# Designing a minibinder against a bacterial four helix bundle protein

The target is a four helix bundle protein from bacteria.

Target sequence: MKYEQLEVWQRSFSLSVRIYRLFSESRDFGFKDQICRSGLSVPSNIAEGMERESDREKARFLSIAKGSIGELKTQIMIAEEIQYISSNESSVLASECEQISKMLGSFIKTLRKKY

Starting binder sequence: GESRRERELRREFRALKRAYEEWVRQLEESGEPDAARYKRRRERDFERFERQFNRFMEELARQQ

Here is the predicted structure of the unmutated complex.
């Protein structure tokens, strides 16, 4: 569990770095603020869950992170549609969101089974 | 010494910090009416994350 928690955290962190870089030159400050906030929310809530002692609280923070990754994926799809990013960029980023979401879902299920 | 994974995470954090600082600079130069609000949100989120990152790195170092 420690290794898998580290991997999902690291991948979500790297994804946030890519989002910040990708939108660094954008002049749409409202969109920029939203997508970067969603991006950082994922690793932040994973980290918060890892600091909690109870499985119930861990699952709560991981569920928040899962909601944030879903929001980020939607924002990535919107960014492609309004031509802020290419189809190739969108495809790569959305695939990473899907994988992180599946990892978070699996962790949440494991934590909930213990109740 | 510092592991390869620790060096990689620190490199990525430096890249994130540089991108964040560029964002703040662009907001300050932009004339955007909501610039102060966006800047405050970014600062708060980034400072929280930086503290979490530092604690995480300390934990990794102890496990060696």
């Amino acid at each position: 569990m420690k290794y898998e928690q580290l991997e999902v955290w690291q991948r979500s962190f790297s994804l946030s770095v890519r989002i910040y870089r990708l939108f660094s030159e954008s002049r749409d400050f409202g969109f920029k603020d939203q997508i970067c906030r969603s991006g950082l929310s994922v690793p932040s809530n994973i980290a918060e869950g890892m600091e909690r002692e109870s499985d119930r609280e861990k699952a709560r923070f991981l569920s928040i992170a899962k909601g944030s990754i879903g929001e980020l994926k939607t924002q990535i799809m919107i960014a492609e549609e309004i031509q802020y990013i290419s189809s190739n960029e969108s495809s790569v980023l959305a695939s990473e969101c899907e994988q992180i979401s599946k990892m978070l879902g699996s962790f949440i299920k494991t934590l909930r089974k213990k109740y | 010494g510092e592991s390869r994974r620790e060096r990689e995470l620190r490199r990525e954090f430096r890249a994130l910090k540089r991108a964040y600082e560029e964002w703040v600079r662009q907001l300050e130069e932009s004339g955007e009416p909501d610039a102060a609000r966006y800047k405050r949100r970014r600062e708060r989120d980034f400072e929280r994350f930086e503290r979490q990152f530092n604690r995480f790195m300390e934990e990794l170092a102890r496990q060696q």

Every structure and every verdict on binding here comes from prediction, and none from measurement.

## The two binder helices and their connecting loop

Q: What does F13K+L27F+F49L do to the starting binder in trial 1?

A: It gives a predicted loss, so the starting design remains the parent sequence. On binder helix 2, Phe49 lies against target Trp9, Phe13, Leu40 and Pro43, whereas Leu49 reaches only target Phe13. On helix 1, Lys13 and Phe27 keep their predecessors' partners, target Phe13 and Phe29 respectively. Poorer coverage of the hydrophobic patch may contribute, but the three effects cannot be separated.

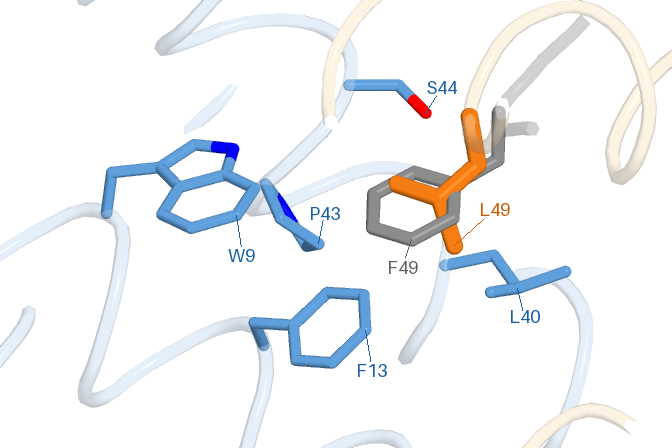
F49L, with the old side chain in gray, the new one in orange, and target Trp9, Phe13, Leu40, Pro43 and Ser44 in blue. The close-ups each come from a single predicted structure, whose polar contacts are dashed; the text counts only contacts that most of the models share.

Q: How does L27V fare in trial 2?

A: Computed binding goes down. Binder Leu27 rests on target Phe29, while Val27 finds no lasting partner. Valine is also hydrophobic, but it is probably too short to reach the ring.

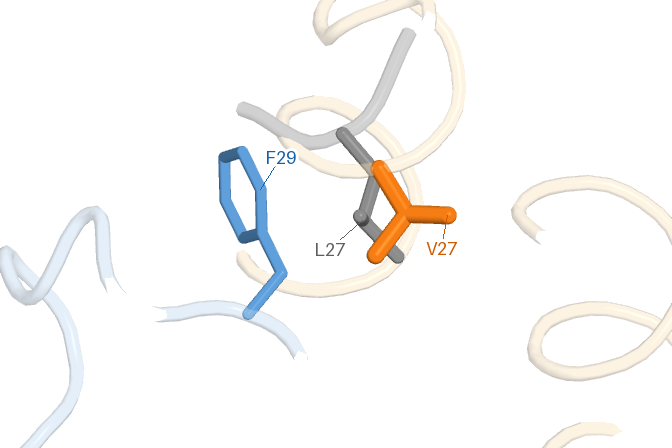
L27V beside target Phe29.

Q: Trial 3 combines L16V+E22N+R55G. What follows?

A: A large predicted loss follows, and the binder cannot be placed reliably on the target. In the parent sequence, Leu16 touches target Phe13, Val17 and Tyr20, Glu22 sits near the like-charged target Glu25, and Arg55 pairs with target Glu51. Reduced packing could be responsible, as could less stable helices, since all three replacements are poorer helix formers.

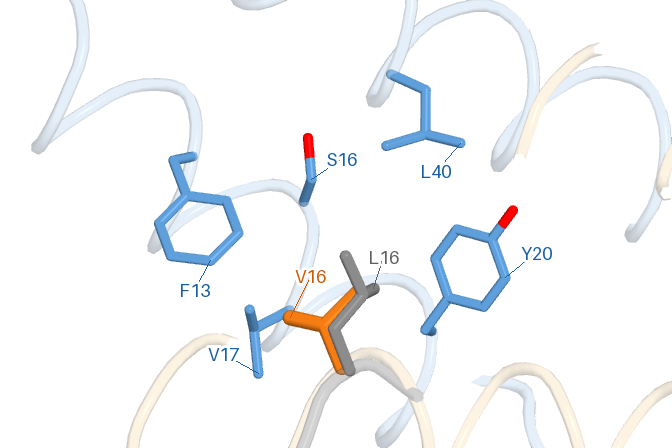
L16V laid onto the earlier design's pose, near target Phe13, Val17 and Tyr20.

Q: What happens with the loop mutation G31P in trial 4?

A: It is computed to be favorable and joins the parent sequence. Neither Gly31 nor Pro31 holds a contact with the target. Elsewhere, binder Gln63 gains target Met1 and binder Phe49 loses target Trp9, which hardly explains the result. Proline may stiffen the loop and help position the helices.

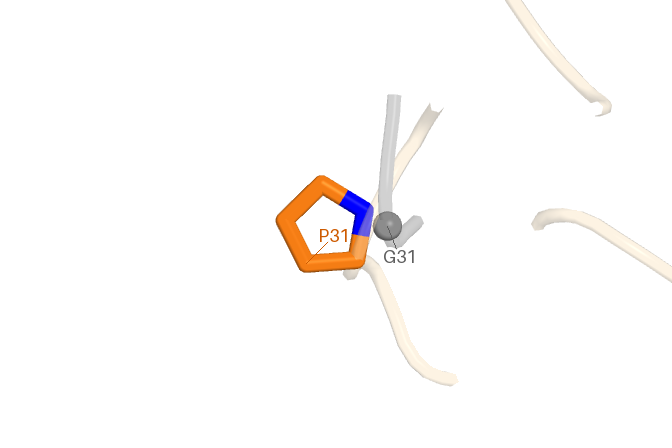
G31P, with no target residue near enough to be drawn.

Q: How does W23F+F49D+Q63F compare in trial 5?

A: This variant is expected to be a stronger binder, and all three mutations are carried forward. On helix 1, Phe23 keeps tryptophan's contacts with target Phe29, Lys32 and Asp33 but gives up target Tyr20 and Cys36. Binder Asp49 only grazes target Leu40 and Ser44, where phenylalanine covers a hydrophobic patch. Near the binder's end, Phe63 still touches target Met1, without glutamine's hydrogen bond to its backbone.

Binder Leu16 also gains target Phe13 and Leu40, and binder Leu60 gains target Leu6. This added nonpolar packing may help, but the credit belongs to the combination.

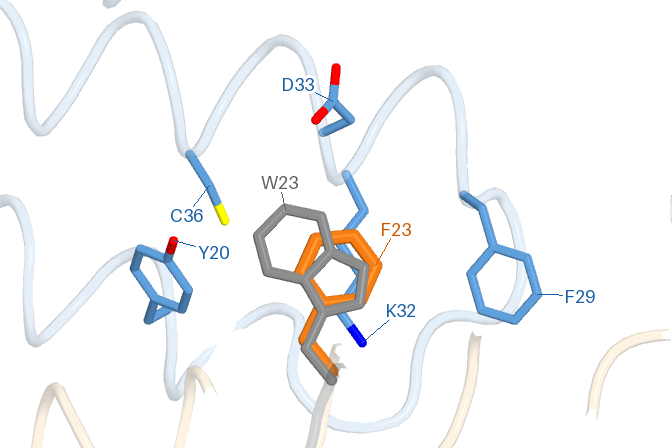
W23F among target Tyr20, Phe29, Lys32, Asp33 and Cys36.

Q: Trial 6 puts E32L in the loop. What is the effect?

A: Computed binding falls sharply. Binder Glu32 and Leu32 both lean on target Phe29, and although binder Leu16 loses target Leu40, the contacts do not account for so large a drop.

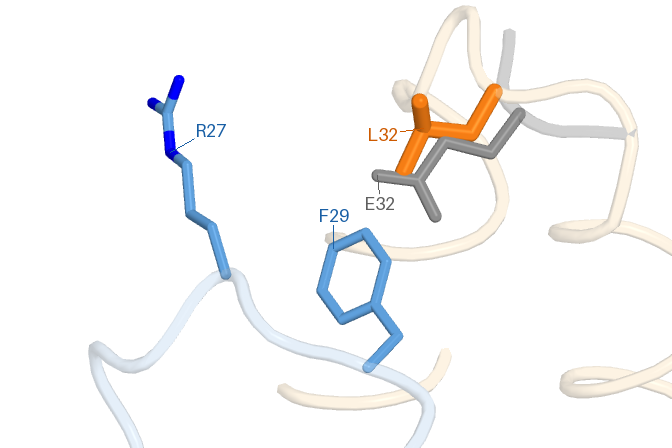
E32L near target Arg27 and Phe29.

## Aromatic and charged positions along the helices

Q: What does F56D bring in trial 7?

A: It brings a large predicted loss. On binder helix 2, Phe56 nestles among target Met1, Leu6, Trp9 and Met50; with aspartate, no dependable bound arrangement emerges. A short, charged side chain probably suits this oily cluster poorly, because burying a charge strips it of water.

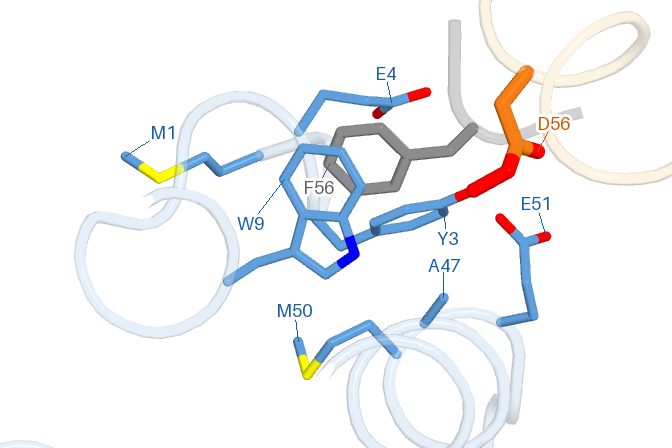
F56D with target residues including Met1, Trp9, Ala47 and Met50.

Q: And R42F, on the same helix, in trial 8?

A: It is computed to be strongly unfavorable, and the binder's placement becomes uncertain. Binder Arg42 hydrogen-bonds to target Tyr20, forms a salt bridge with target Asp33 and lies against the like-charged target Arg37. A broad, rigid ring may not fit where a flexible chain does.

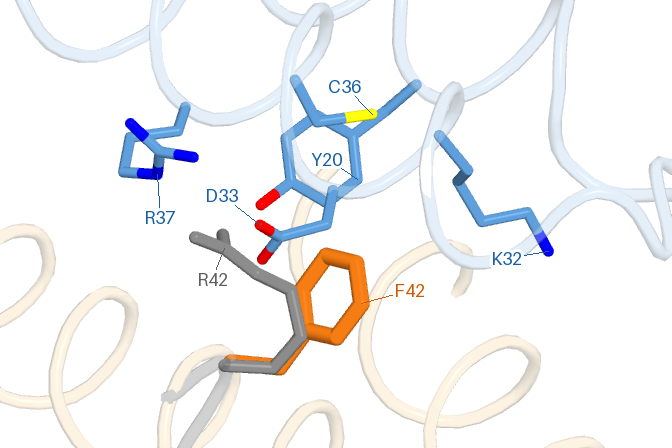
R42F near target Tyr20, Asp33 and Arg37.

Q: Where does R5N+F13L+F23M take the design in trial 9?

A: The result is expected to be a much weaker binder, with no trustworthy docked structure. In the parent sequence, Arg5 touches target Leu6 and hydrogen-bonds to target Gln10, binder Phe13 meets target Phe13, and binder Phe23 sits by target Phe29. Removing two rings from helix 1 may loosen its fit, though no mutation is isolated.

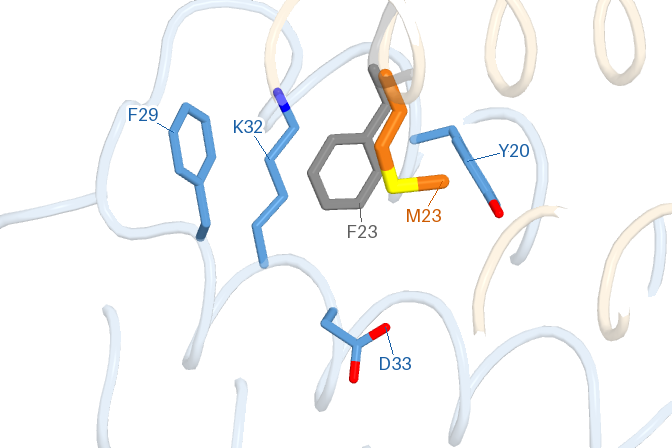
F23M laid onto the earlier design's pose, with target Tyr20, Phe29, Lys32 and Asp33.

Q: What comes of F23I+E32L+R41H in trial 10?

A: Computed binding drops steeply, and the modelled complex is unreliable. The mutations replace the binder's Phe23 ring and its Arg41, which forms a salt bridge with target Asp33. Since E32L alone gives a large predicted loss, this trial says little about the other two.

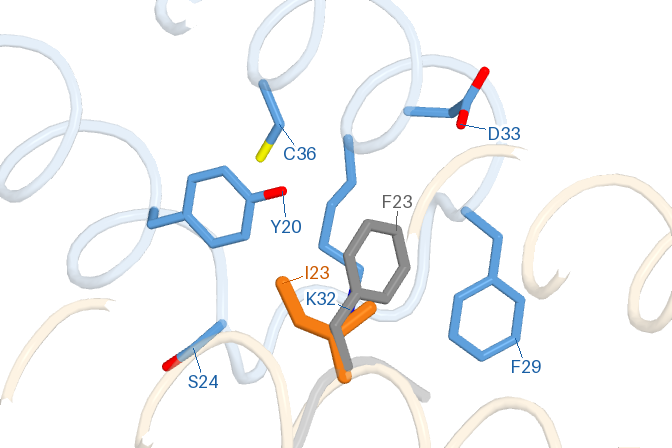
F23I with target residues including Tyr20, Phe29, Lys32 and Asp33.

Q: Trial 11 makes D45S on helix 2. How does it fare?

A: Predicted binding is essentially unchanged, and the parent sequence keeps Asp45. That aspartate forms a salt bridge with target Arg37, whereas serine makes no persistent contact. The bridge apparently adds little, perhaps because water solvates the separate charges about as well.

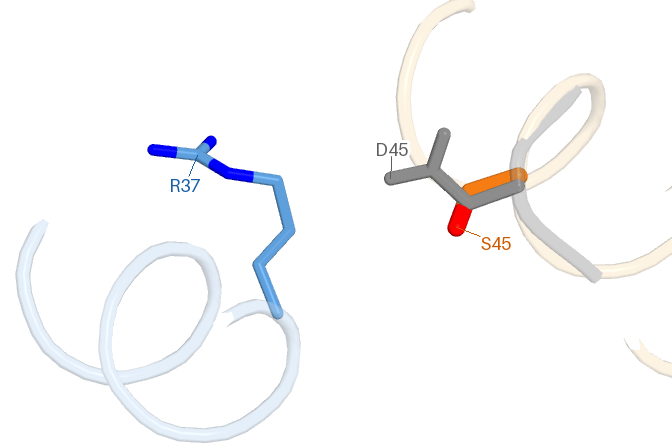
D45S beside target Arg37.

Q: What does R5E+F23T+F63E do in trial 12?

A: It is computed to be highly unfavorable. Binder Glu5 keeps the hydrogen bond to target Gln10 but loses target Leu6. Binder Thr23 touches and hydrogen-bonds to target Lys32 but loses target Phe29 and Asp33, and binder Glu63 lets go of target Met1. Each site sheds packing, which the polar contacts seemingly cannot replace.

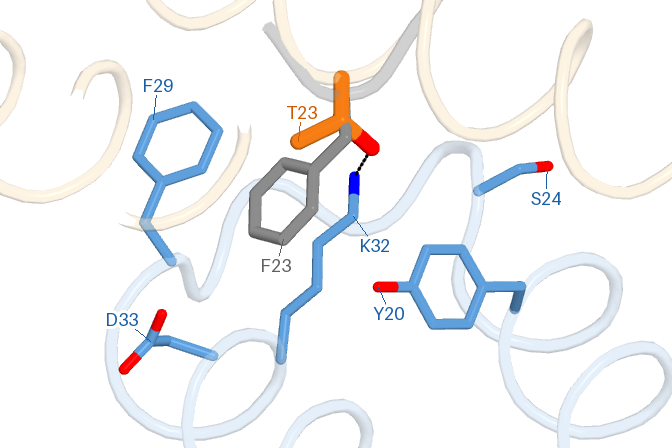
F23T near target Phe29, Lys32 and Asp33.

## The binder surface from target Trp9 to Glu51

Q: How does R55N affect the design in trial 13?

A: Computed binding holds about level, and the mutation is not kept. The salt bridge from binder Arg55 to target Glu51 dwindles to a glancing touch with asparagine, while binder Asp49 settles against target Leu40. This charge pair also appears dispensable.

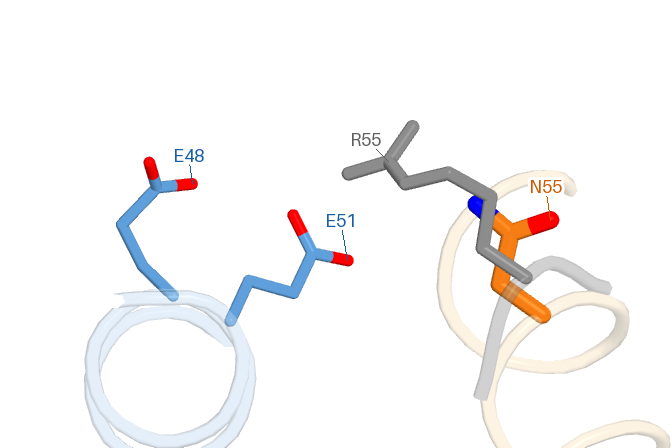
R55N near target Glu48 and Glu51.

Q: What is the outcome of D49F in trial 14?

A: It is a predicted gain, and Phe49 returns to the parent sequence. Where aspartate only skims target Leu40 and Ser44, the ring spans target Trp9, Phe13, Leu40 and Pro43. Binder Arg48 also gains a salt bridge with target Glu48, although binder Leu16 loses target Phe13 and Leu40.

A broad nonpolar face plausibly suits this patch better than a carboxylate. Trial 5 therefore probably owes its predicted gain to one or both of its other mutations.

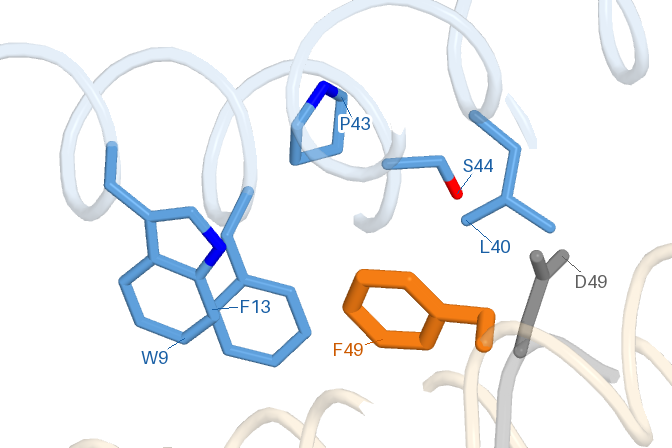
D49F among target Trp9, Phe13, Leu40, Pro43 and Ser44.

Q: Trial 15 introduces Y38K early in helix 2. What happens?

A: The variant is expected to be a far weaker binder, and its position on the target is unresolved. Binder Tyr38 covers target Phe29, Gly30 and Asp33. Lysine could in principle pair with that aspartate, but the flat ring seems to matter more than a complementary charge.

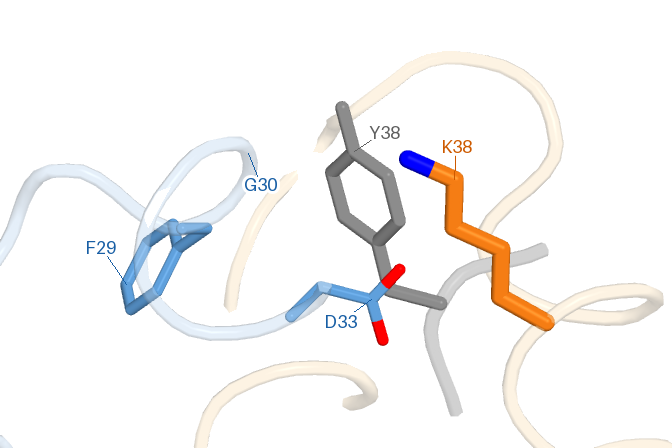
Y38K beside target Phe29, Gly30 and Asp33.

Q: How does E12K+L16E+Y38M turn out in trial 16?

A: The predicted loss is large. Binder Lys12 retains glutamate's contact with target Phe13 and its hydrogen bond to target Ser14. Binder Glu16 adds a hydrogen bond to target Ser16 but sets a charge against leucine's partners, target Val17 and Tyr20. Binder Met38 keeps target Asp33 while losing target Phe29 and Gly30. Either of the latter two mutations could be costly, but neither is tested alone.

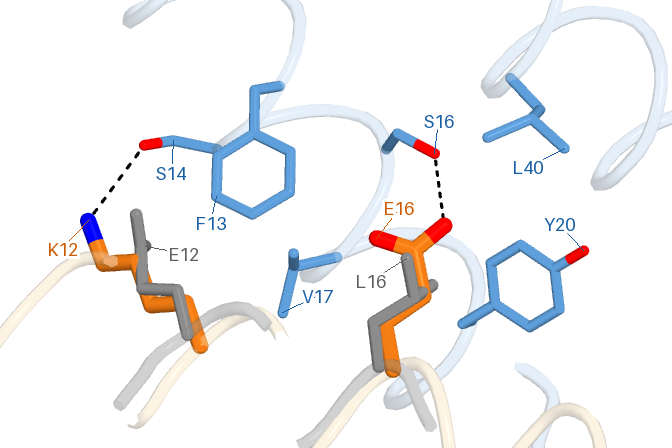
L16E and E12K near target Phe13, Ser14, Ser16, Val17 and Tyr20.

Q: What does R42L do in trial 17?

A: It is computed to be roughly neutral, so the parent sequence retains Arg42. Leucine only brushes target Tyr20, losing the hydrogen bond there and the salt bridge to target Asp33. It also removes a positive charge near target Arg37, and binder Gln52 gains a hydrogen bond to target Glu48, so the effects may cancel. This suggests that phenylalanine's shape, more than arginine's absence, explains trial 8.

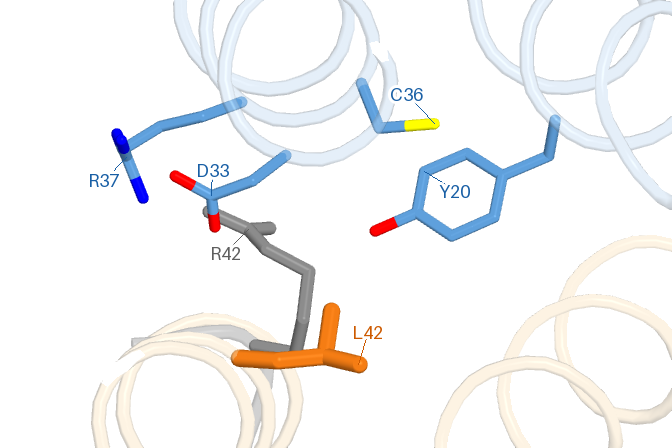
R42L with target Tyr20, Asp33, Cys36 and Arg37.

Q: What follows from F23N in trial 18?

A: Computed binding goes down. Binder Asn23 holds on to target Lys32 but loses target Phe29 and Asp33, and binder Arg42 trades its hydrogen bond to target Tyr20 for simple packing. This single mutation supports the inference that a small polar side chain cannot stand in for the ring.

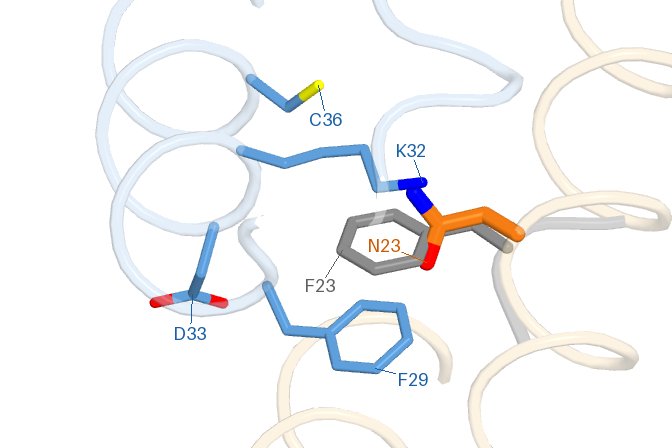
F23N near target Phe29, Lys32, Asp33 and Cys36.

Q: How does D45L fare in trial 19?

A: It gives a large predicted loss, with no convincing model of the complex. Losing binder Asp45's salt bridge to target Arg37 is unlikely to be the cause, because serine loses it without a predicted penalty. Leucine's nonpolar bulk may instead be hard to accommodate beside that arginine.

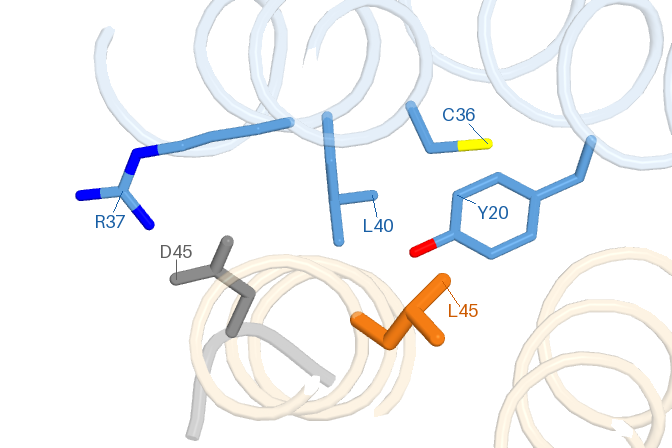
D45L laid onto the earlier design's pose, with target Tyr20, Cys36, Arg37 and Leu40.

## The whole interface

The best design comes from trial 14. It differs from the start by W23F+G31P+Q63F, has a confidently modelled interface and is expected to be a much stronger binder.

Final sequence: GESRRERELRREFRALKRAYEEFVRQLEESPEPDAARYKRRRERDFERFERQFNRFMEELARFQ

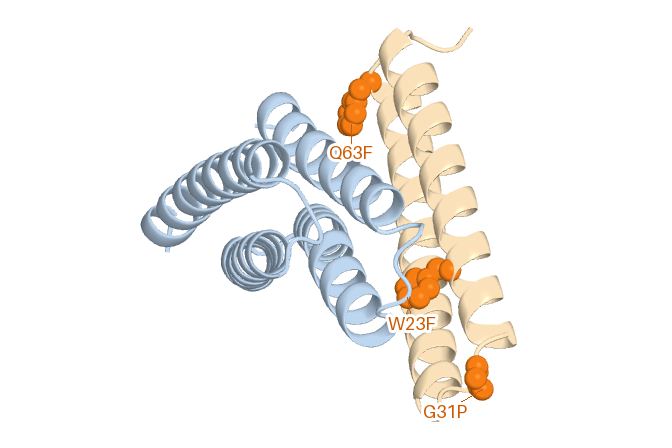
The final complex, with the target in pale blue, the binder in pale orange and the side chains that differ from the start as orange spheres.

The predictions favor large nonpolar side chains along the target's hydrophobic patches. Binder Phe49 covers target Trp9, Phe13, Leu40 and Pro43, while binder Phe56 covers target Leu6, Trp9 and Met50. Around target Phe29, they favor rings at binder positions 23 and 38 and leucine over valine at 27, with Pro31 and Glu32 in the adjoining loop. Binder Leu16, against target Val17 and Tyr20, and binder Phe63, now against target Lys2, are supported only by combined mutations.

The salt bridges from binder positions 42, 45 and 55 each appear expendable, but the replacement matters: Leu42, Ser45 and Asn55 are tolerated, whereas Phe42 and Leu45 are not. The predictions also disfavor leucine at binder position 32, and charged or small polar residues in place of the binder's rings at 23, 38, 49 and 56.